# Fitting a nanobody to a cold shock protein

A tryptophan lies on the strands of a bacterial probable cold shock protein A, beside a cluster of phenylalanines and a few lysine-bearing loops. This surface is our target, and the binder is a nanobody. All structures and outcomes here come from a model's predictions, and none from an experiment.

Target sequence: MQQGIVKWFNAEKGFGFISPDDGSADIFVHYTEIVGSGFRTLEEDQRVEFEVGRSAKGLQAQRVTLLGA

Starting nanobody: QVQLVESGGGLVQPGGSLRLSCAASGSITDDKLYGWYRQAPGKQRELVAHIFGGDRTNYADSVKGRFTISRDNAKNTVYLQMNSLKPEDTAVYYCNEQDVSSGSFSYDGSGENDSWGQGTQVTVSS

Predicted complex (target, then binder):
């Protein structure tokens, strides 16, 4: 698990990018990877915990959990 | 699916600048992810920069501070301003439009995509 800050997220299109705390490149996040039963959305500057996974389309954040929402 | 045509490449000395253009056959829209990618011979294609919604940008670490992606909706064009060019920037540069809402895309350039243009060659050599 890694931590990062939501750089931006578009709720209408359901995707965005997270800036990881370790200084690695911004990582893509799709709303289907947001853990929870409520809103599957993120807001700029929210702190998150996530895993990095590889799909056929590239690296992405998986199992994204909001921290301190 | 819009047609995208890249231009502005060429031969330039280290430290020089180029501005790449990506002309769209239709309107540039706020609901798509526009990006520049590059592929050097024998290497995998890699992300250079993204723009979404006109002001949401992301850059590869290797180009931060040197390259700027922008768009001009009136001209249906996405730009890549490349400054302080290095020999390592030598590659074919591709413009790409992706609809990321359905999950069928390759945001980091490591996978296959069906929406690539023919590309424009940038060569940085003394």
């Amino acid at each position: 698990m890694q931590q990062g800050i939501v750089k931006w997220f578009n709720a209408e299109k359901g995707f965005g990018f997270i800036s990881p705390d370790d200084g690695s490149a911004d990582i893509f996040v799709h709303y289907t990877e947001i853990v929870g039963s409520g809103f599957r959305t993120l807001e700029e500057d929210q702190r998150v915990e996530f895993e990095v996974g590889r799909s056929a389309k590239g690296l992405q954040a998986q199992r994204v959990t909001l921290l301190g929402a | 699916q819009v047609q995208l045509v890249e231009s502005g490449g060429g031969l330039v000395q280290p430290g020089g600048s180029l501005r790449l253009s990506c002309a769209a056959s239709g309107s540039i829209t706020d609901d798509k992810l526009y990006g520049w990618y590059r592929q050097a011979p024998g290497k995998q294609r890699e992300l250079v920069a993204h723009i979404f919604g006109g002001d949401r940008t992301n850059y590869a670490d290797s180009v931060k501070g040197r390259f700027t992606i922008s768009r001009d909706n009136a001209k249906n064009t996405v730009y890549l301003q490349m400054n302080s060019l290095k020999p390592e920037d030598t590659a074919v540069y591709y413009c790409n439009e992706q609809d990321v809402s359905s999950g069928s895309f390759s945001y980091d350039g490591s996978g296959e995509n069906d929406s690539w243009g023919q590309g424009t060659q940038v060569t940085v050599s003394s």

Residues are numbered sequentially along each chain, without an antibody scheme. Each candidate makes replacements in the best binder so far, called the reference, and is compared with it.

## Leucine 33 to isoleucine, phenylalanine 52 to tryptophan, arginine 56 to lysine, serine 104 to tryptophan

Problem: In CDR1, Leu33 grazes target Phe15. In CDR2, Phe52 rests on target Trp8, Asn10, Lys13 and Phe15, and Arg56 on Trp8. Ser104 in CDR3 has no steady partner. Would these replacements tighten or loosen the predicted grip?

Solution: Tighten it, and this candidate becomes the reference. The pose shifts. Ile33 reaches target Phe15, Phe17 and Phe28, while Trp104 covers target Gly53 to Ser55 and Lys57 to Gln60. Trp52 and Lys56 keep their predecessors' partners. Binder Asn58 and Gly103 gain hydrogen bonds to target Asp26 and Gln60. Extra buried surface probably helps, though the credit cannot yet be divided.

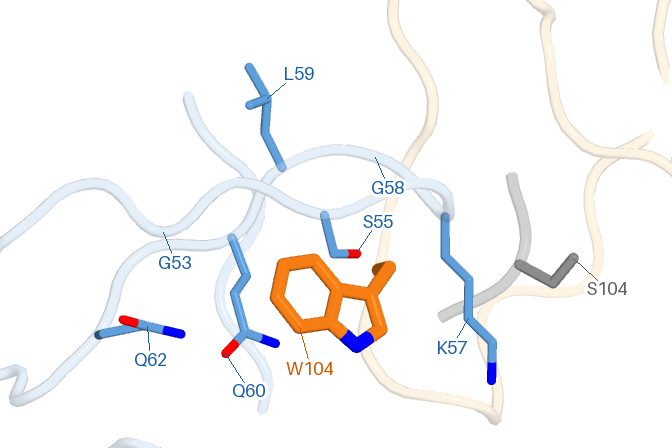
Serine 104 (gray, from the old binder overlaid on the new pose) to tryptophan (orange), with target residues in blue, including Lys57, Leu59 and Gln60. Each close-up shows one of several predicted models, with close polar atoms joined by dashes; a bond that most other predictions lack is treated as absent in the text.

## Asparagine 58 to glycine, valine 100 to glycine, tyrosine 107 to glutamate, serine 110 to threonine

Problem: Binder Asn58 hydrogen-bonds to target Asp26, and Val100 meets target Phe15 and Phe28. Tyr107 bonds to the target backbone at Asp26 and Phe28 and leans on Leu59. Ser110 brushes target Ala56. Does this candidate lose or gain predicted affinity?

Solution: It loses affinity, and the model cannot place it confidently. The glycines remove contacting side chains and glutamate may bring negative charge near target Asp26, so several causes are plausible.

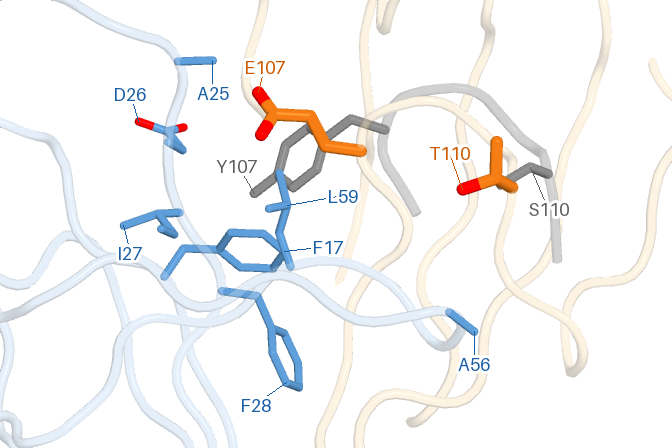
Tyrosine 107 to glutamate and serine 110 to threonine, with target Asp26, Phe28, Ala56 and Leu59.

## Tryptophan 52 to tyrosine, valine 100 to leucine, tryptophan 104 to serine, aspartate 108 to glycine

Problem: Binder Trp52 covers the target's Trp8 patch, Val100 its phenylalanines and Trp104 the stretch around Lys57. Asp108 has no lasting contact. Would this set be a step backward?

Solution: Yes, predicted binding worsens, with no reliable pose. Shrinking both tryptophans probably sacrifices buried surface, but no single replacement can be blamed.

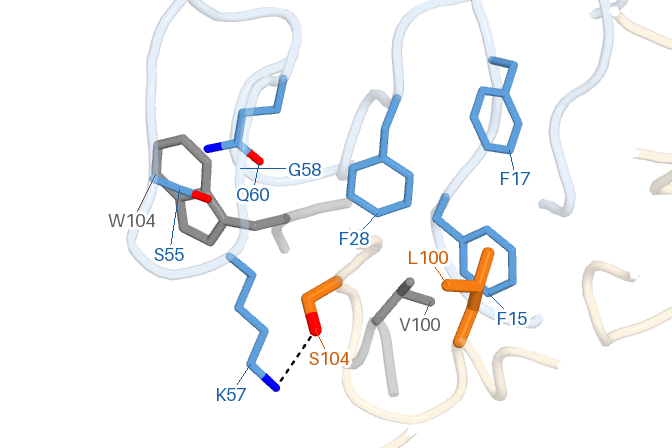
Tryptophan 104 to serine and valine 100 to leucine, with target Phe15, Phe28, Lys57 and Gln60.

## Lysine 56 to tryptophan

Problem: Binder Lys56 lies against target Trp8. Should we expect a tryptophan here to leave binding intact, or change it?

Solution: Change it for the worse, the model says. The new ring still meets Trp8, and CDR3 gains contacts with target Ala25 and Ala56. But binder Asp31 loses its salt bridge to target Lys13, Ile33 leaves target Phe15, and His50 leaves target Phe17. A rigid, bulky ring may unsettle the fit where a flexible chain adapts.

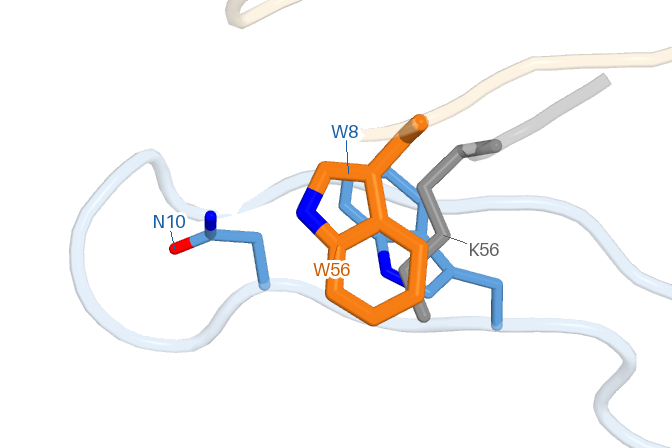
Lysine 56 to tryptophan, beside target Trp8 and Asn10.

## Aspartate 31 to glutamate

Problem: In CDR1, Asp31 forms a salt bridge with target Lys13. What consequence would you predict for target engagement?

Solution: Probably no change, so the reference stands. Glu31 makes the same bridge, presumably because the flexible lysine accommodates a longer acid.

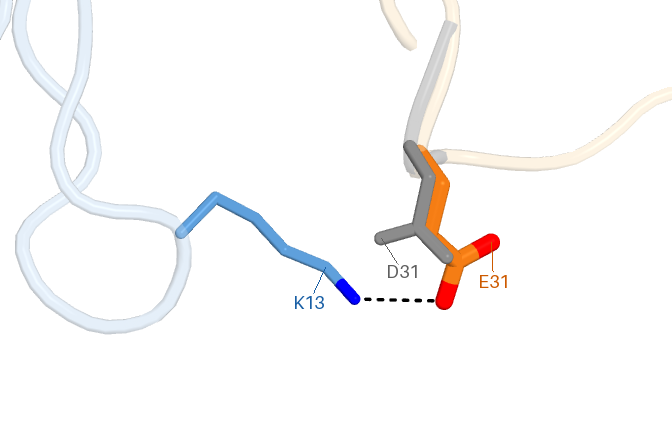
Aspartate 31 to glutamate, with target Lys13.

## Aspartate 30 to leucine

Problem: Binder Asp30 only skims target Lys13 and Phe15. What is leucine likely to do to binding?

Solution: Likely diminish it, by prediction. Leu30 settles against Lys13, and new contacts form with target Phe17 and Ala56. However, binder Asp31 loses its salt bridge, and Ile33 and His50 slip off target Phe28 and Phe17. Removing an acid beside the lysine may disturb how CDR1 sits.

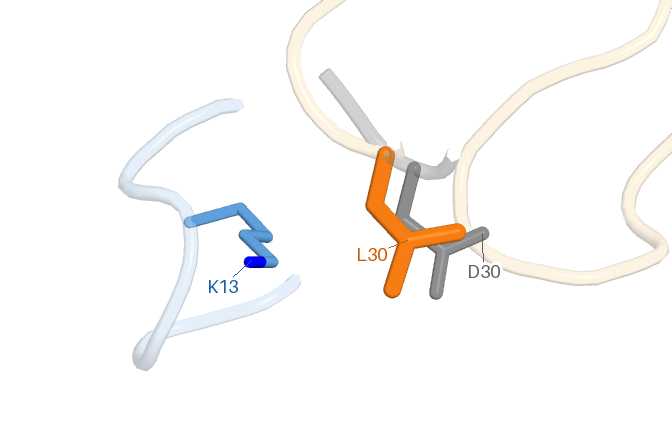
Aspartate 30 to leucine, with target Lys13.

## Aspartate 31 to methionine

Problem: Binder Asp31 pairs with target Lys13. Would an uncharged methionine tighten or loosen the modelled grip?

Solution: Neither, likely, and the reference stays. Met31 lies against target Lys13 and Phe15, while binder Asp30 takes over the salt bridge. The neighboring acid seems to compensate.

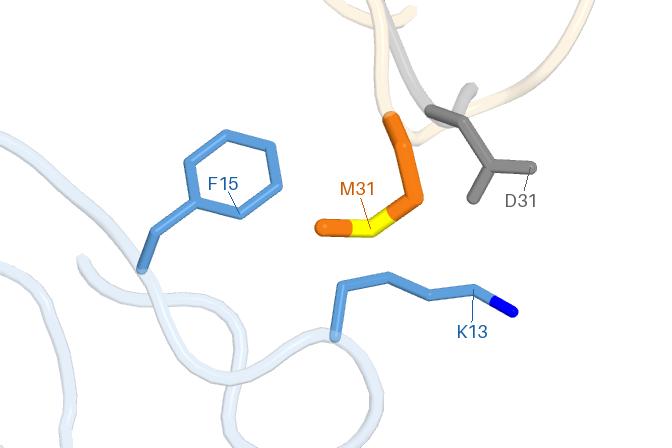
Aspartate 31 to methionine, with target Lys13 and Phe15.

## Isoleucine 33 to valine

Problem: Binder Ile33 nestles among target Phe15, Phe17 and Phe28. Does the valine candidate lose or gain predicted affinity?

Solution: It loses affinity and has no convincing pose. Valine is only one carbon smaller, but may fall short of the rings. Since the original leucine made little contact in the starting pose, shape probably matters alongside size.

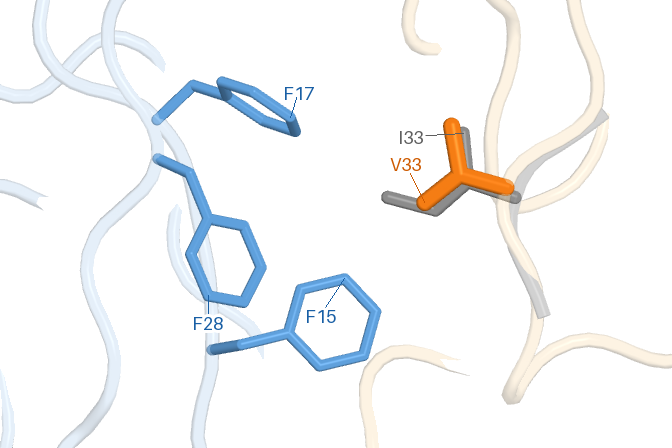
Isoleucine 33 to valine, among target Phe15, Phe17 and Phe28.

## Serine 102 to threonine

Problem: In CDR3, Ser102 makes glancing contact with target Lys57. Would threonine be a step backward?

Solution: No, the prediction is more like standing still, and serine stays. Thr102 has no steady partner, so its extra methyl group probably has little to do.

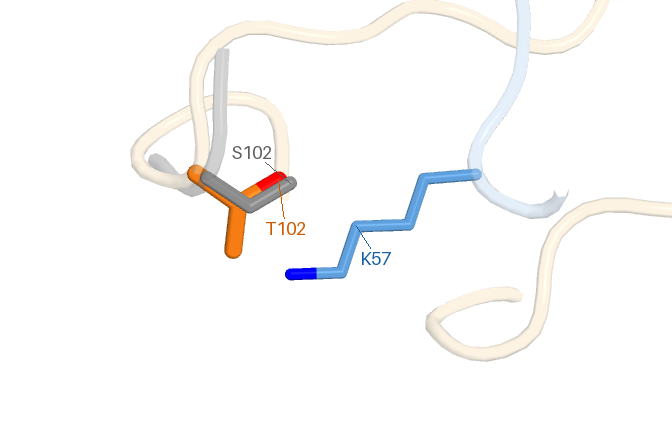
Serine 102 to threonine, near target Lys57.

## Threonine 57 to isoleucine, phenylalanine 105 to leucine, serine 106 to arginine, tyrosine 107 to phenylalanine

Problem: Binder Thr57 makes a backbone hydrogen bond to target Lys7. Phe105 rests on target Phe17 and Phe28 and pairs backbones with Leu59. Ser106 grazes target Lys57 and Gly58, and Tyr107 bonds to the target backbone at Asp26 and Phe28. Should we expect binding to stay intact, or change?

Solution: Change, for the worse in the model. Ile57 and Leu105 preserve the old contacts, and Arg106 adds bonds to the target backbone at Ala56 and Lys57. Phe107 touches target Leu59 but, lacking a hydroxyl, loses tyrosine's bonds. Binder Asn58 also loses its bond to target Asp26, and Ile33 leaves Phe28. The missing hydroxyl is a suspect, though never tested alone.

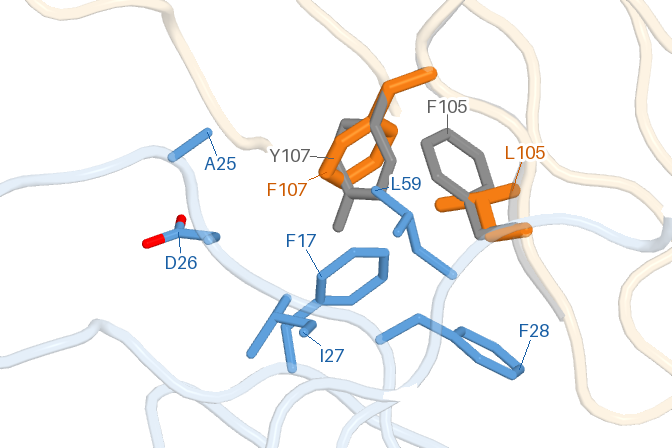
Phenylalanine 105 to leucine and tyrosine 107 to phenylalanine, with target Phe17, Asp26, Phe28 and Leu59.

## Asparagine 58 to glutamine

Problem: In CDR2, Asn58 touches and hydrogen-bonds to target Asp26. What would you predict for engagement with glutamine?

Solution: Probably no change, leaving the reference in place. Gln58 touches Asp26 without the bond, and binder Ile33 loses target Phe15. Those losses appear tolerable.

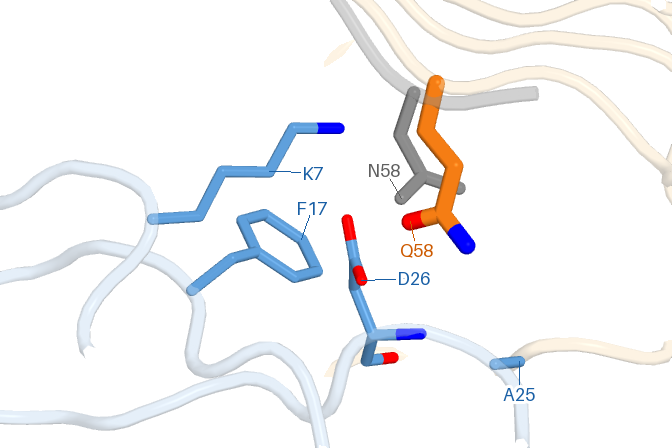
Asparagine 58 to glutamine, with target Lys7, Phe17 and Asp26.

## Asparagine 58 to serine

Problem: Binder Asn58 still holds target Asp26. What is the shorter serine likely to do to binding?

Solution: Likely enhance it, according to the model, and this becomes the reference. Ser58 keeps both the contact and the hydrogen bond. A compact hydroxyl may fit more easily, but the contacts alone do not explain the gain.

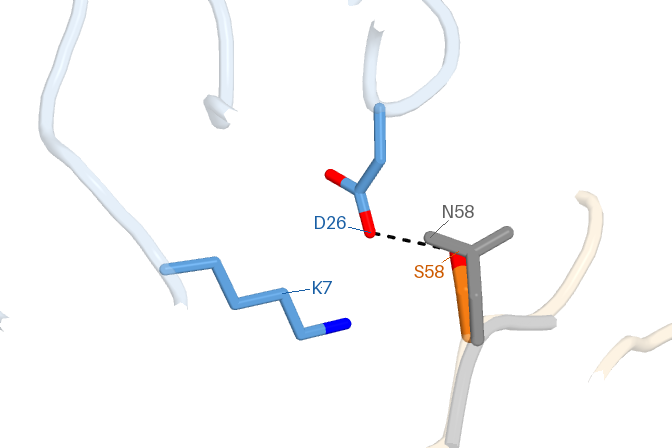
Asparagine 58 to serine, with target Lys7 and Asp26.

## Serine 101 to asparagine, tryptophan 104 to asparagine, phenylalanine 105 to leucine, serine 110 to aspartate

Problem: In CDR3, Ser101 and Ser110 lightly touch target His30 and Ala56. Trp104 spans the target stretch around Lys57, and Phe105 meets target Phe17 and Phe28. Would these replacements tighten or loosen the predicted grip?

Solution: Loosen it greatly, leaving no trustworthy pose. Removing adjacent aromatic rings probably strips away much of the loop's packing, although the other replacements may contribute.

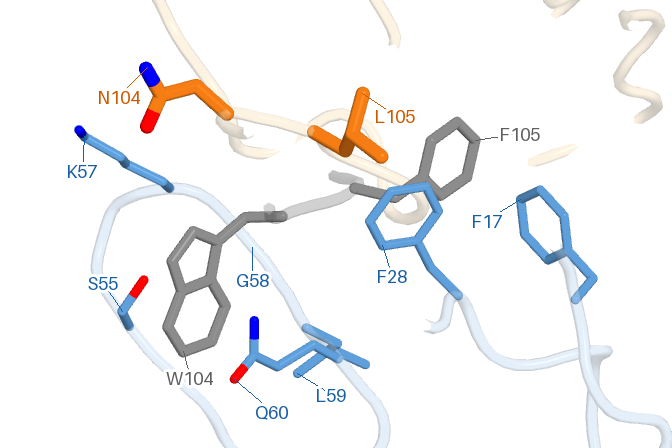
Tryptophan 104 to asparagine and phenylalanine 105 to leucine, overlaid on the reference pose with target Phe17, Phe28, Lys57 and Leu59.

## Tryptophan 52 to threonine, glycine 103 to leucine, phenylalanine 105 to tryptophan, glycine 111 to glutamine

Problem: Binder Trp52 covers target Trp8, Asn10 and Phe15. Gly103 bonds through its backbone to target Gln60, Phe105 sits on target Phe17 and Phe28, and Gly111 brushes target Ala56 and Lys57. Does this candidate lose or gain predicted affinity?

Solution: It loses a great deal and cannot be placed with confidence. Threonine may leave the Trp8 patch bare while larger residues crowd CDR3, but these effects cannot be separated.

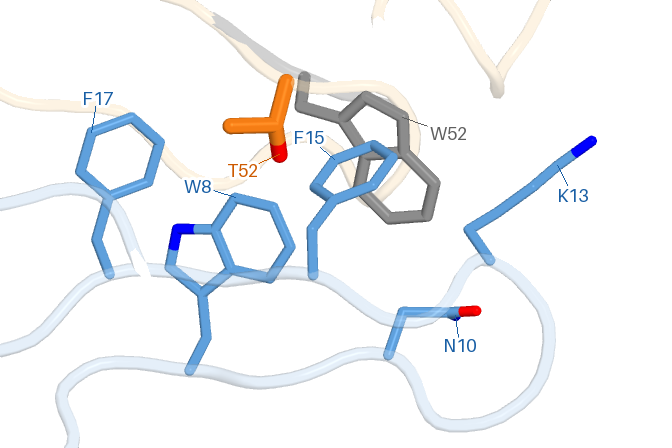
Tryptophan 52 to threonine, overlaid on the reference pose with target Trp8, Asn10 and Phe15.

## Lysine 32 to tyrosine

Problem: In CDR1, Lys32 has no steady contact with the target. Would tyrosine be a step backward?

Solution: No, a predicted step forward, and it becomes the reference. Tyr32 has no steady partner either, though binder Ser58 gains a hydrogen bond to target Lys7. The effect looks indirect, perhaps through steadier loops or less positive charge near target Lys13.

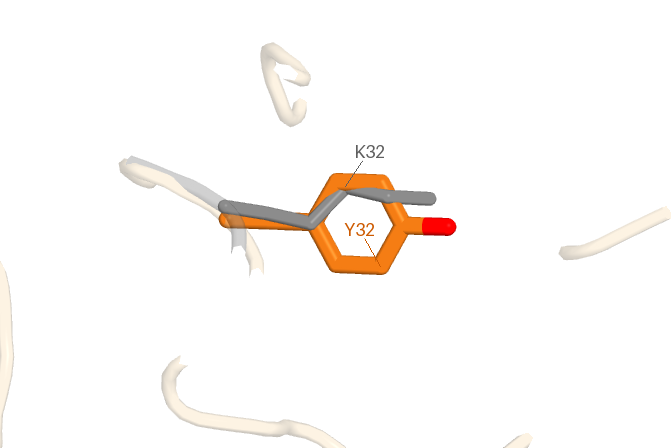
Lysine 32 to tyrosine, with no target residue near enough to draw.

## Valine 100 to lysine

Problem: In CDR3, Val100 fits against target Phe15 and Phe28. Should we expect lysine to leave binding intact, or change it?

Solution: Change it, much for the worse by prediction, with no dependable pose. A long, charged chain probably suits this tight, nonpolar spot poorly. The earlier glycine and leucine candidates also fell behind, though both carried other replacements.

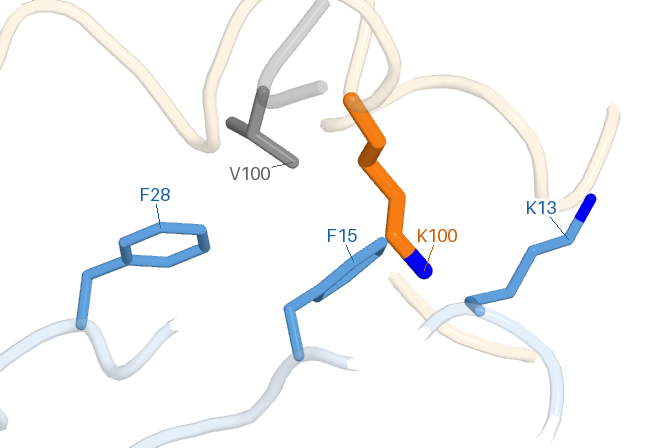
Valine 100 to lysine, overlaid on the reference pose with target Lys13, Phe15 and Phe28.

## Aspartate 31 to glutamate, alongside Tyr32 and Ser58

Problem: Binder Asp31 still bridges to target Lys13, now with tyrosine next door. What would you predict for engagement with glutamate here?

Solution: Probably no change, so aspartate stays. Glu31 keeps the salt bridge, again suggesting that the acid's length matters little.

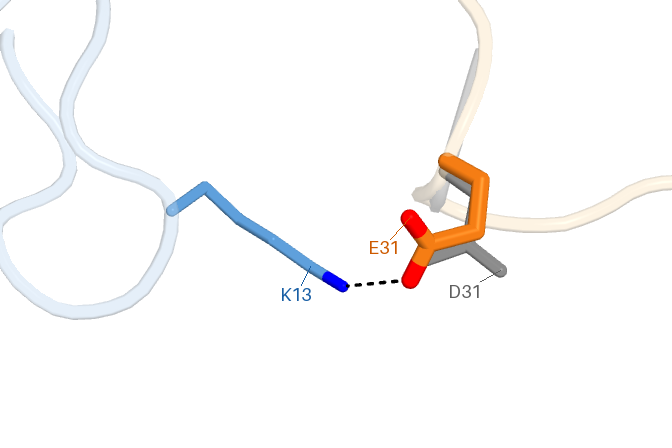
Aspartate 31 to glutamate, facing target Lys13.

## Tryptophan 104 to serine

Problem: Binder Trp104 lies along target Gly53 to Ser55 and Lys57 to Gln60. What is restoring the original serine likely to do to binding?

Solution: Likely diminish it sharply, the model says. Ser104 reaches only target Lys57. Binder Ser101 gains a backbone bond to target His30, but Ser58 and Gly103 lose their bonds to target Lys7 and Gln60. This lone replacement suggests that the broad ring anchors CDR3, consistent with the earlier candidates that removed it.

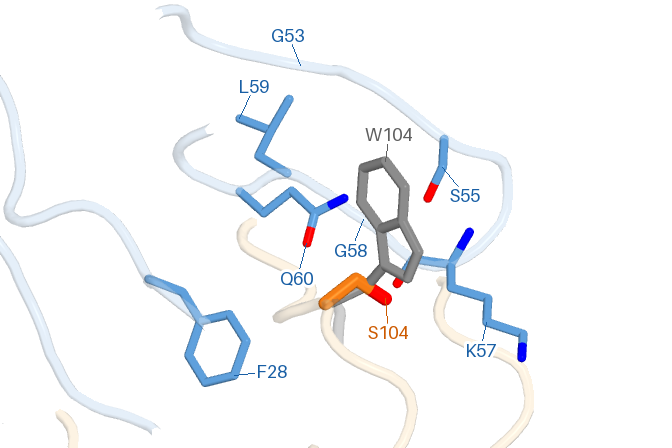
Tryptophan 104 to serine, with target Gly53, Ser55, Lys57, Leu59 and Gln60.

## What this target wants from a binder

The best design is the candidate that introduced Tyr32, which also carries Ile33, Trp52, Lys56, Ser58 and Trp104. It has a confidently modelled interface and is predicted to bind far better than the start.

Final nanobody: QVQLVESGGGLVQPGGSLRLSCAASGSITDDYIYGWYRQAPGKQRELVAHIWGGDKTSYADSVKGRFTISRDNAKNTVYLQMNSLKPEDTAVYYCNEQDVSSGWFSYDGSGENDSWGQGTQVTVSS

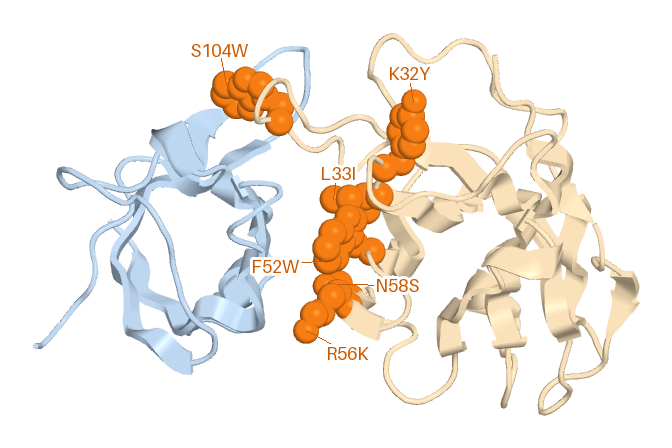
The final complex, with the target pale blue, the binder pale orange and side chains that differ from the start as orange spheres.

The predictions favor close nonpolar packing on target Phe15, Phe17 and Phe28, supplied by binder Ile33, Val100 and Phe105, with His50 alongside. They favor a large ring at binder position 104, against the target loop around Lys57. Binder Trp52 and the flexible Lys56 cover target Trp8, although position 52 is never tested alone.

Around this core, they favor a small hydroxyl at binder position 58 for target Lys7 and Asp26, an acid in CDR1 near target Lys13, and tyrosine at 32. The best design also keeps Tyr107's bonds to the target backbone and the backbone bonds of binder Thr57, Gly103 and Phe105. Binder positions 31 and 102 tolerate the replacements tried.

The predictions argue against shrinking binder residue 33 or 104, putting a positive charge at 100, placing a bulky ring at 56, or trading the acid at 30 for leucine.